Design review: a minibinder against ketohydroxyglutarate aldolase

The chemical problem at this site is one of mixed character. The target offers the binder strands whose backbone can hydrogen-bond with a neighboring strand, and greasy side chains stand beside glutamines and acidic residues. A binder must cover the greasy parts, satisfy the polar ones and avoid clumsy charges, all on one small surface. The target is ketohydroxyglutarate aldolase from Cyanophyceae, and the sequence shown may be one domain of it. Both the structures and the binding outcomes below were computed; no experiment stands behind any of them.

Target sequence: MAKVNLTVSVADSHLDRILDVAEGLRAAGLQVQQIMDAIGVIIGTCEAEQVGALSQVAGVAHIEKAQGFQLQPPDSPIQ

Starting minibinder, 81 residues: ERKFTTYQAVANAAGDRVTAFMEFNDDTGKAYGLFTSDEGTYTLEATAPDEDEARDEMEEAMREIFPDLRDFDFDWERIRR

Backbone model:
């Protein structure tokens, strides 16, 4: 089971409905982590074999694989 | 409205151009960064007491990923009201 971290660029035609695009992505297998609506990007993870289906969701302009990093204060491992 | 403030910056180091975006939530201290370069796209999450520290954490993380960025000045600009 291999998960990939993705950024999904939302097409200009769907920017005002980015939540609908996010729902379509969830239905296609994306685990949405953050919606950066100011720049029209949805960040999430999915199984590697599901990436192709995500590109067909209405409102998706393009998808890029990304490396994800969680930054935390050094002395606060869990809060 | 949501309390995310959005910033962008462009920087050039050692022949690379890095385009960066960061959102910061004043209520939770949560920040999300999106950095794009010729070598790839990076998403970052951080928690900080204010947006200045969030930006510093994002820049520090990017310098760990790309050591050549030591000479980078990220000239951040607010892009959302």
């Amino acid at each position: 089971m291999a998960k990939v971290n993705l950024t999904v660029s939302v097409a200009d035609s769907h920017l005002d409905r980015i939540l609908d695009v996010a729902e379509g992505l969830r239905a296609a297998g994306l685990q949405v982590q953050q919606i950066m609506d100011a720049i029209g990007v949805i960040i999430g993870t999915c199984e590697a074999e599901q990436v192709g289906a995500l590109s067909q969701v209405a409102g998706v302009a393009h998808i890029e694989k990304a490396q994800g990093f969680q930054l935390q204060p050094p002395d606060s491992p869990i809060q | 409205e949501r309390k995310f403030t959005t910033y962008q910056a462009v920087a050039n180091a050692a022949g690379d151009r890095v385009t960066a975006f960061m959102e910061f939530n004043d209520d939770t201290g949560k920040a999300y960064g999106l950095f794009t370069s010729d070598e790839g796209t990076y998403t970052l999450e951080a928690t900080a007491p204010d947006e200045d520290e969030a930006r510093d954490e994002m820049e520090e993380a990017m310098r760990e990923i790309f050591p050549d960025l030591r000479d980078f000045d990220f000239d951040w600009e607010r892009i959302r009201r």

In the starting model, the binder's strand 4 (T41 to A46) ran beside the target's Q67 to L71, with backbone hydrogen bonds between them. Strands 2 and 3 placed F21 on the target's I39, E23 and L34 on M36, and Y32 on Q34. From helix 1, A61 and I65 covered L71 and F69. T6, on strand 1, sat against A38.

1. The first mutant carried Y to F at position 42 and L to F at position 44, both on strand 4. The pair seemed to enhance predicted affinity, and it became the best design so far. F42 kept Y42's contacts with the target's Q67 and F69, without the hydroxyl. F44 touched F69 as well as L71, where L44 had reached only L71. The added aromatic surface may have helped, but the edits were not separated.

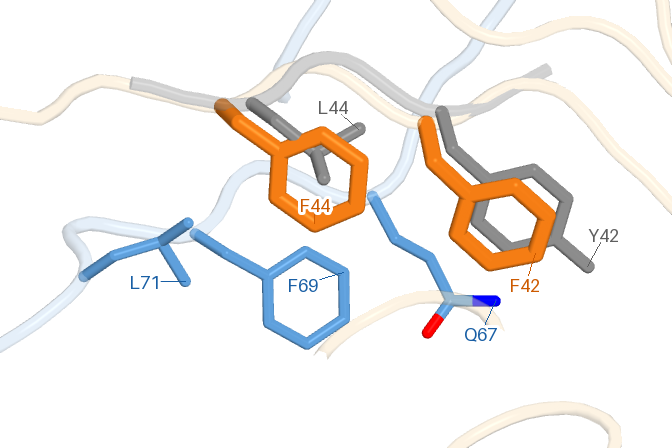
Y42F and L44F beside the target's Q67, F69 and L71, with the old side chains in gray, the new ones in orange and the target's residues in blue. Dashes in these pictures mark polar contacts in a single prediction; only those that persist from model to model count as bonds in the text.

2. The next mutant carried E to N at position 45, on strand 4. It seems that this variant was predicted to bind about as strongly as the best design so far, which stayed in place. E45 had hydrogen-bonded to the target's Q33; N45 instead hydrogen-bonded to Q70 and packed against it. The backbone bonds with F69 and L71 remained. One polar contact probably made up for the other.

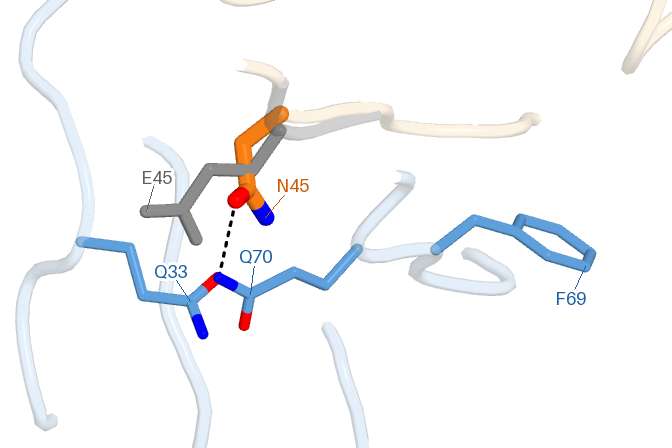
E45N with the target's Q33, F69 and Q70.

3. This mutant combined F to E at position 21, Y to M at position 32, F to L at position 44 and A to K at position 61. The predicted binding verdict was strongly unfavorable, and the edits were dropped. Beforehand, F21 covered the target's I39, Y32 lay on Q33 and Q34, F44 met F69 and L71, and A61 touched L71. The model could no longer place the mutant reliably, so no new contacts can be read. A charged E21 facing greasy I39 is a plausible contributor, though four edits changed at once.

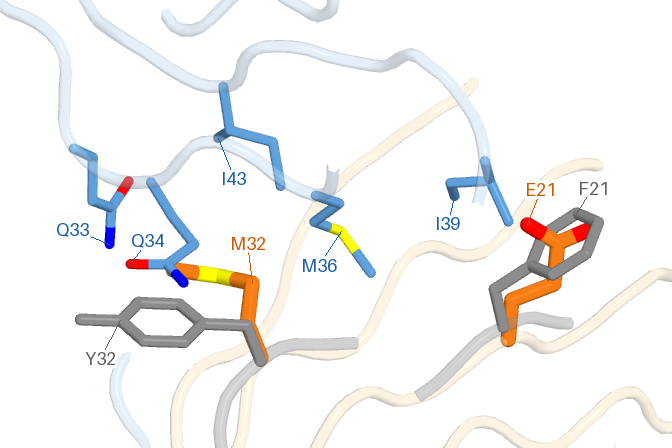
F21E and Y32M laid onto the earlier design's pose, near the target's Q33, Q34, M36, I39 and I43.

4. Here F to V at position 44 was joined by E to R at position 57, on helix 1. Predicted binding was impaired, and the best design so far was unchanged. V44 kept the target's L71 but lost F69. R57 packed on L71 and P74, where E57 had made only marginal contact with the stretch from L71 to P74. With one position losing contact and the other gaining it, the contacts do not settle the cause.

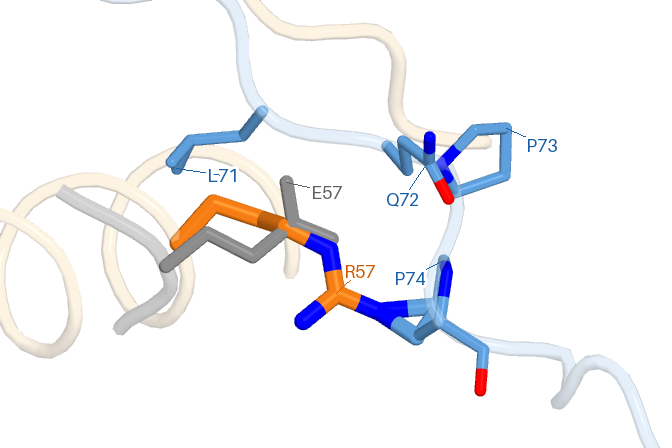
E57R near the target's L71, Q72, P73 and P74.

5. A single edit followed, E to R at position 23, on strand 2. It seemed to diminish predicted affinity severely, and it was not kept. E23 had hydrogen-bonded to the target's Q34 and packed on Q34 and M36; with R23, no dependable placement emerged. The target's D37 lies close by and might have been expected to welcome a positive charge, so charge alone does not explain the result. The longer side chain may simply have fitted badly.

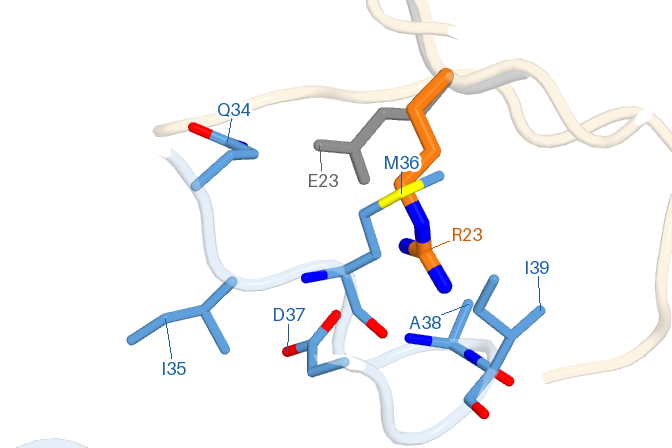
E23R laid onto the earlier design's pose, near the target's Q34, I35, M36, D37, A38 and I39.

6. This mutant brought together R to P at position 2, E to D at position 23, Y to T at position 32 and M to L at position 62. It seems that the variant was predicted to bind less strongly than the best design so far, which was retained. D23 kept the target's M36 but lost its contacts with Q34, and T32 kept Q34 but lost Q33. Positions 2 and 62 made no steady contact before or after. K30 gained hydrogen bonds to Q34 and to the backbone of Q33, which evidently did not compensate. The small T32 offered less surface than tyrosine, a possible reason among four edits.

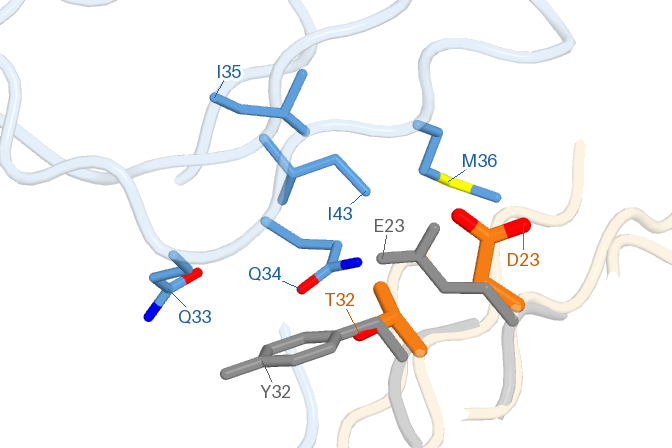
E23D and Y32T with the target's Q33, Q34, I35, M36 and I43.

7. Two helix 1 edits were paired next, E to Q at position 53 and E to R at position 64. The predicted binding verdict was neutral, and neither edit was carried forward. Neither position made steady contact with the target before or after, even though R64 reversed a charge. That distance from the interface probably explains the small effect.

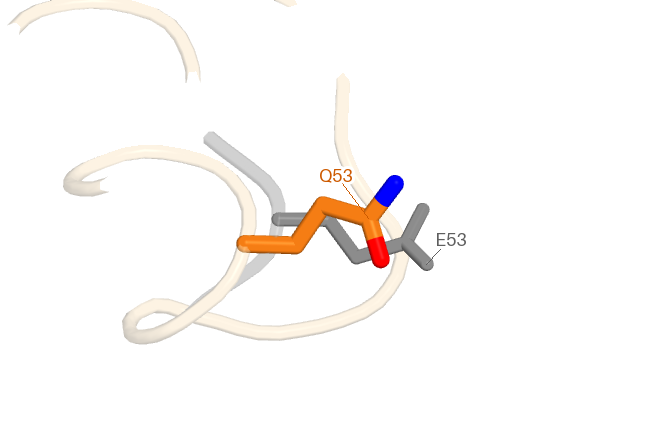
E53Q on the binder's helix 1, with no target residue close enough to be drawn.

8. The next edit was R to W at position 2, in the loop before strand 1. Predicted binding was preserved, and the best design so far stood. Neither side chain held a steady contact with the target, so swapping a charged residue for a large aromatic one probably had little to act on.

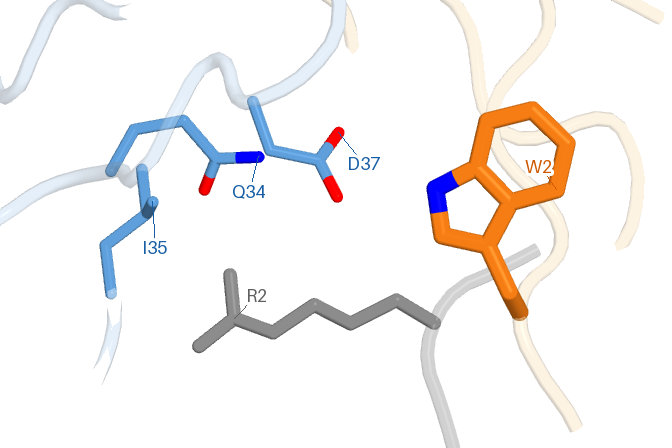
R2W with the target's Q34, I35 and D37 nearby.

9. This mutant paired Q to M at position 8, on strand 1, with A to L at position 61, on helix 1. The pair seemed to diminish predicted affinity and was set aside. Position 8 had no steady contact either way. A61 had touched the target's L71, whereas L61 moved to F69, and the binder's F44 lost its own contact with F69. The bulkier leucine may have crowded this spot, though the pair leaves that open.

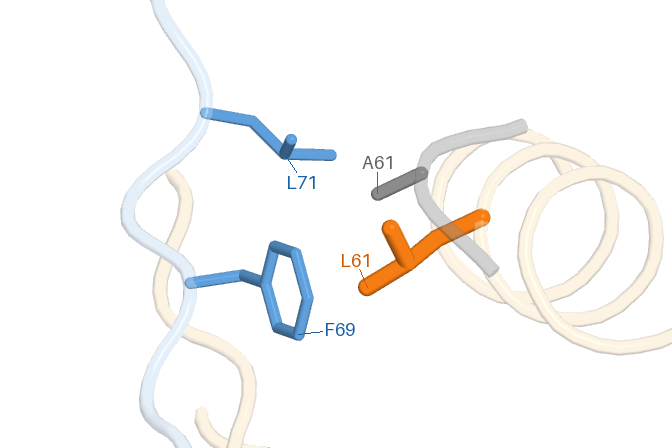
A61L beside the target's F69 and L71.

10. T to A at position 41 was then combined with E to N at position 45. It seems that this variant was predicted to bind less strongly than the best design so far, which remained the reference. A41 kept its packing on the target's E64 and A66 and its backbone bond with Q67, but lost the side-chain hydrogen bond to E64. N45 gave up the bond to Q33 and packed on Q70. The two lost hydrogen bonds may have mattered; E45N alone had been neutral, but T41A had not been isolated.

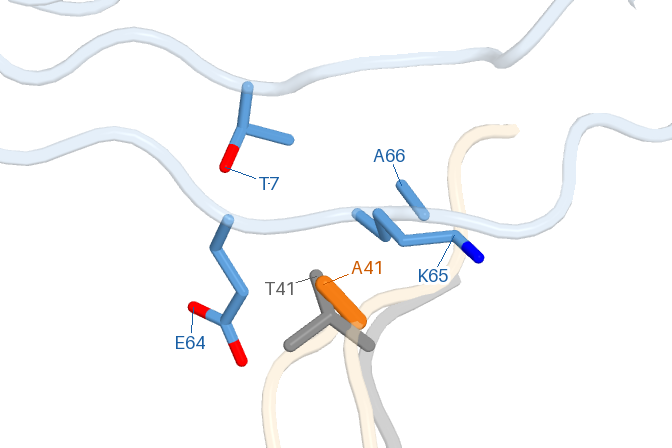
T41A with the target's T7, E64, K65 and A66.

11. Four edits came together here: T to V at position 6, F to I at position 44, I to E at position 65 and R to F at position 81. The predicted binding verdict was strongly unfavorable, and none was kept. Yet V6 and F81 still met the target's A38, I44 still met F69 and L71, and E65 still met F69, while E45 gained Q70. The contact list therefore does not explain the drop. A charged E65 against aromatic F69 is one suspect.

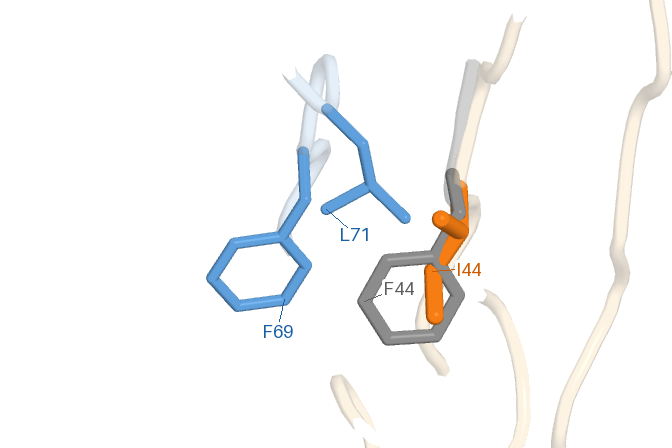
F44I against the target's F69 and L71.

12. E to D at position 23 was now tried alone. Predicted binding was improved, and this mutant became the best design so far. D23 kept the hydrogen bond to the target's Q34 and the packing on M36, though it no longer packed on Q34. F4 now did so instead, while T41 lost its packing on E64. Aspartate keeps the negative charge on a shorter side chain, which may have suited this tight spot better.

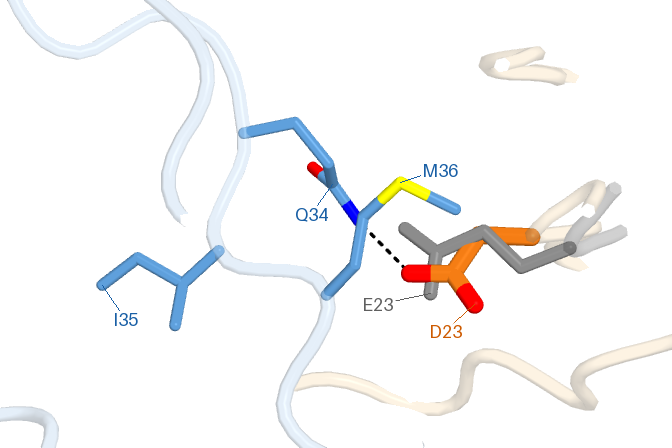
E23D near the target's Q34, I35 and M36.

13. This mutant held Y to I at position 32 and F to A at position 44. The pair seemed to diminish predicted affinity, and the D23 design stayed in front. I32 kept the target's Q34 but lost Q33. A44 kept L71 but lost F69, while A46 gained L71. Isoleucine lacks tyrosine's ring and hydroxyl, which may have weakened the hold on the glutamines, but the share of each edit is unknown.

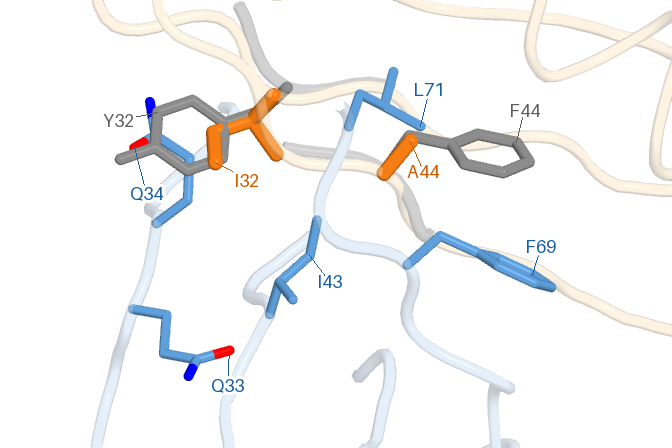
Y32I and F44A with the target's Q33, Q34, I43, F69 and L71.

14. A to L at position 61 returned, this time alone. It seems that the variant was predicted to bind less strongly than the best design so far, so alanine was kept. L61 again exchanged the target's L71 for F69, and T41 regained packing on E64. As a single edit, it isolates the cost of leucine here; excess bulk is the likely reason.

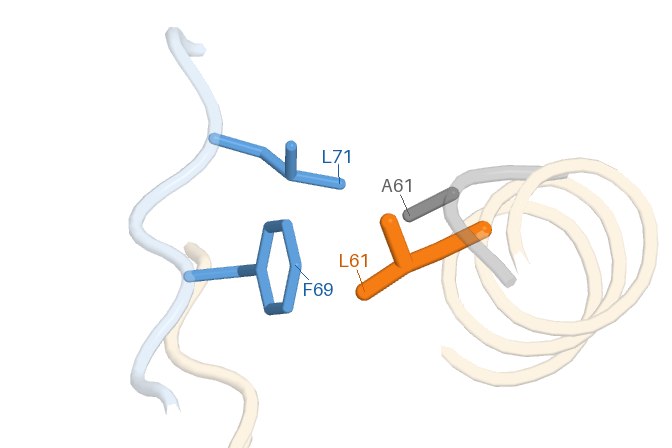
A61L, tested alone, beside the target's F69 and L71.

15. The next edit was T to I at position 43, in the middle of strand 4. The predicted binding verdict was neutral, and threonine stayed. The new isoleucine added the target's T7 and A66 to the existing contact with its I43, and the backbone bonds with Q67 and F69 held. Y32 gained the target's I43 and A46 gained L71, but L34 lost V41. Extra greasy contact seems to have brought no clear net gain.

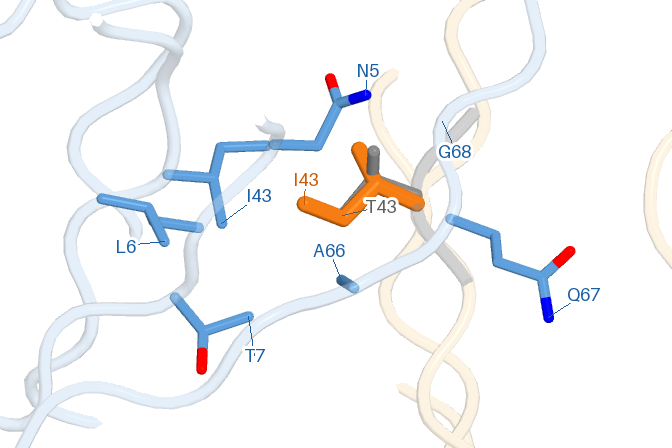
T43I among the target's N5, L6, T7, I43, A66, Q67 and G68.

16. T to I at position 43 was then joined by E to M at position 57. Predicted binding was preserved, and neither edit was adopted. The isoleucine made the same contacts as before, and Y32 again gained the target's I43. M57 packed on L71 and Q72 where E57 had packed on P73 and P74, and L34 exchanged V41 for M36. The gains and losses may have roughly balanced.

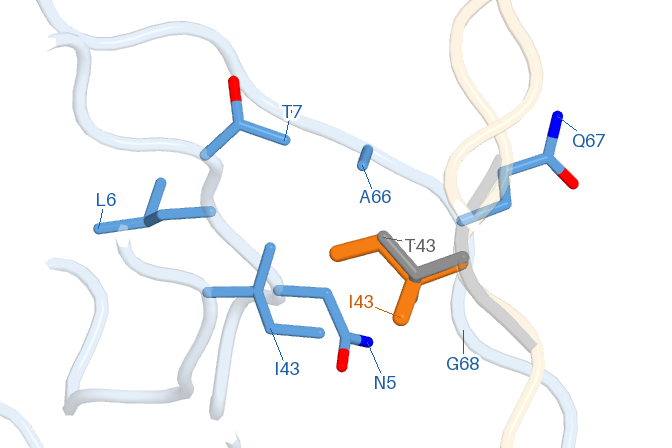
T43I, from the mutant that also carried E57M, among the target's N5, L6, T7, I43, A66, Q67 and G68.

17. This mutant combined F to M at position 21, E to N at position 45, E to F at position 57 and I to L at position 65. The set seemed to diminish predicted affinity and was dropped. M21 still covered the target's I39, F57 still met P73 and P74, and L65 still met F69. N45 kept its backbone bonds and added Q70. Nothing in these contacts explains the decline.

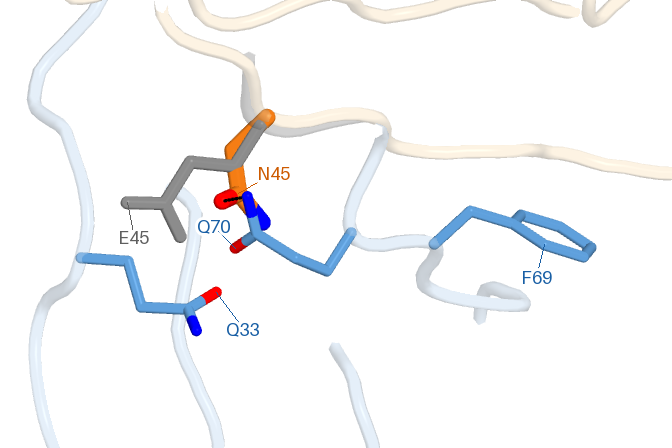
E45N, from the mutant with four edits, near the target's Q33, F69 and Q70.

18. Another set of four followed: F to V at position 21, T to A at position 41, F to A at position 44 and E to M at position 57. It seems that this variant was predicted to bind more strongly than the best design so far, and it took that place. V21 reached the target's M36 as well as I39. A41 lost the hydrogen bond to E64 but packed on E64 and A66. A44 kept only L71, while A46 gained L71, L34 gained M36 and E45 gained Q70. M57 covered L71, Q72 and P73. Broader greasy contact may have outweighed the losses, but no single edit can claim the gain.

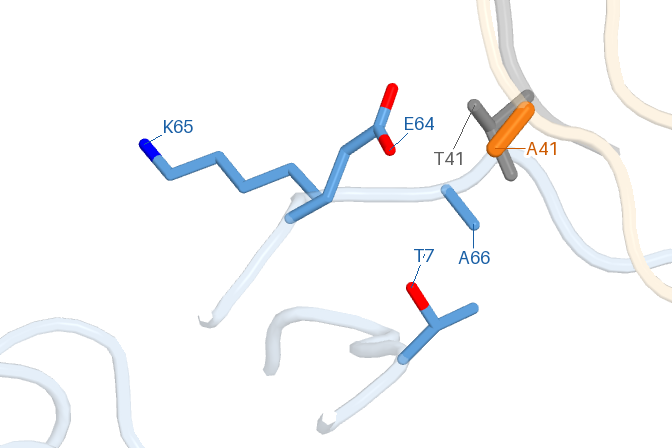
T41A, from the mutant with F21V, F44A and E57M, near the target's T7, E64, K65 and A66.

19. T to I at position 43 was tested again on this new background. The predicted binding verdict was unfavorable, and T43 remained. The isoleucine again gained the target's T7 and A66, and Y32 gained I43. This time, however, threonine had been hydrogen-bonded to N5, and that bond was lost, as was the salt bridge between the binder's R81 and the target's D37. Isoleucine's side chain cannot hydrogen-bond, which may account for part of the drop.

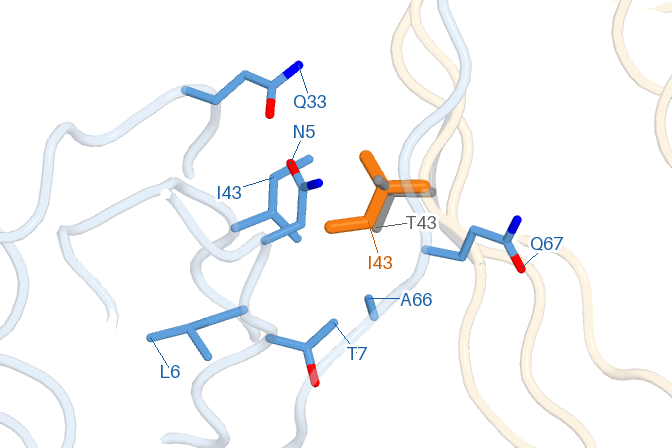
T43I on the later background, among the target's N5, L6, T7, Q33, I43, A66 and Q67.

The best design overall was therefore the mutant from trial 18, predicted to bind far better than the start. It differs from the start by F21V, E23D, T41A, Y42F, L44A and E57M.

Final design: ERKFTTYQAVANAAGDRVTAVMDFNDDTGKAYGLFTSDEGAFTAEATAPDEDEARDMMEEAMREIFPDLRDFDFDWERIRR

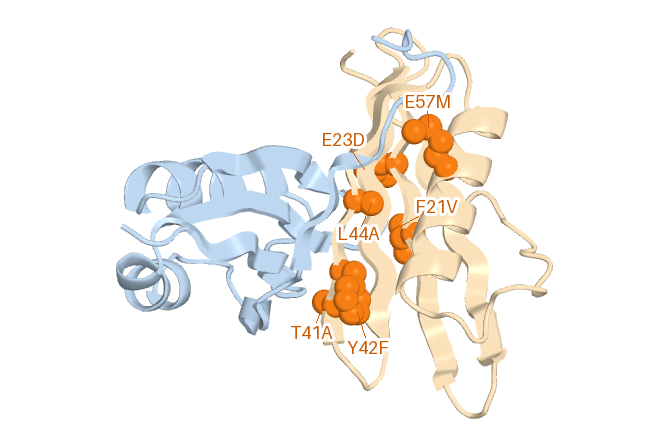
The whole final complex, with the target in pale blue, the binder in pale orange and the side chains that differ from the start as orange spheres.

What this target wants from a binder, as far as the predictions go, is first a strand alongside Q67 to L71. Binder positions 41, 43 and 45 supplied its backbone bonds. At 43, the predictions favored threonine once it could reach N5; isoleucine was neutral earlier. At 45, glutamate and asparagine were about equal when compared alone.

The clearest side-chain lesson is at 23, where a short acid beside Q34 and M36 was favored and arginine was strongly disfavored. At 61, small alanine was favored over leucine.

Other lessons rest on combined edits. Tyrosine at 32 looks worth keeping over the glutamines, since methionine, threonine and isoleucine all appeared in weaker mutants. Position 21 appears to need a greasy side chain facing I39, with valine in the best design and glutamate best avoided. Phenylalanine at 42 and methionine at 57 were both carried in improved mutants. Isoleucine at 65 remains the safer choice against F69. Positions 41 and 44 depended on their surroundings: alanine at each appeared in both weaker and stronger mutants. In the final model, R81 met D37 with a salt bridge, a contact worth preserving.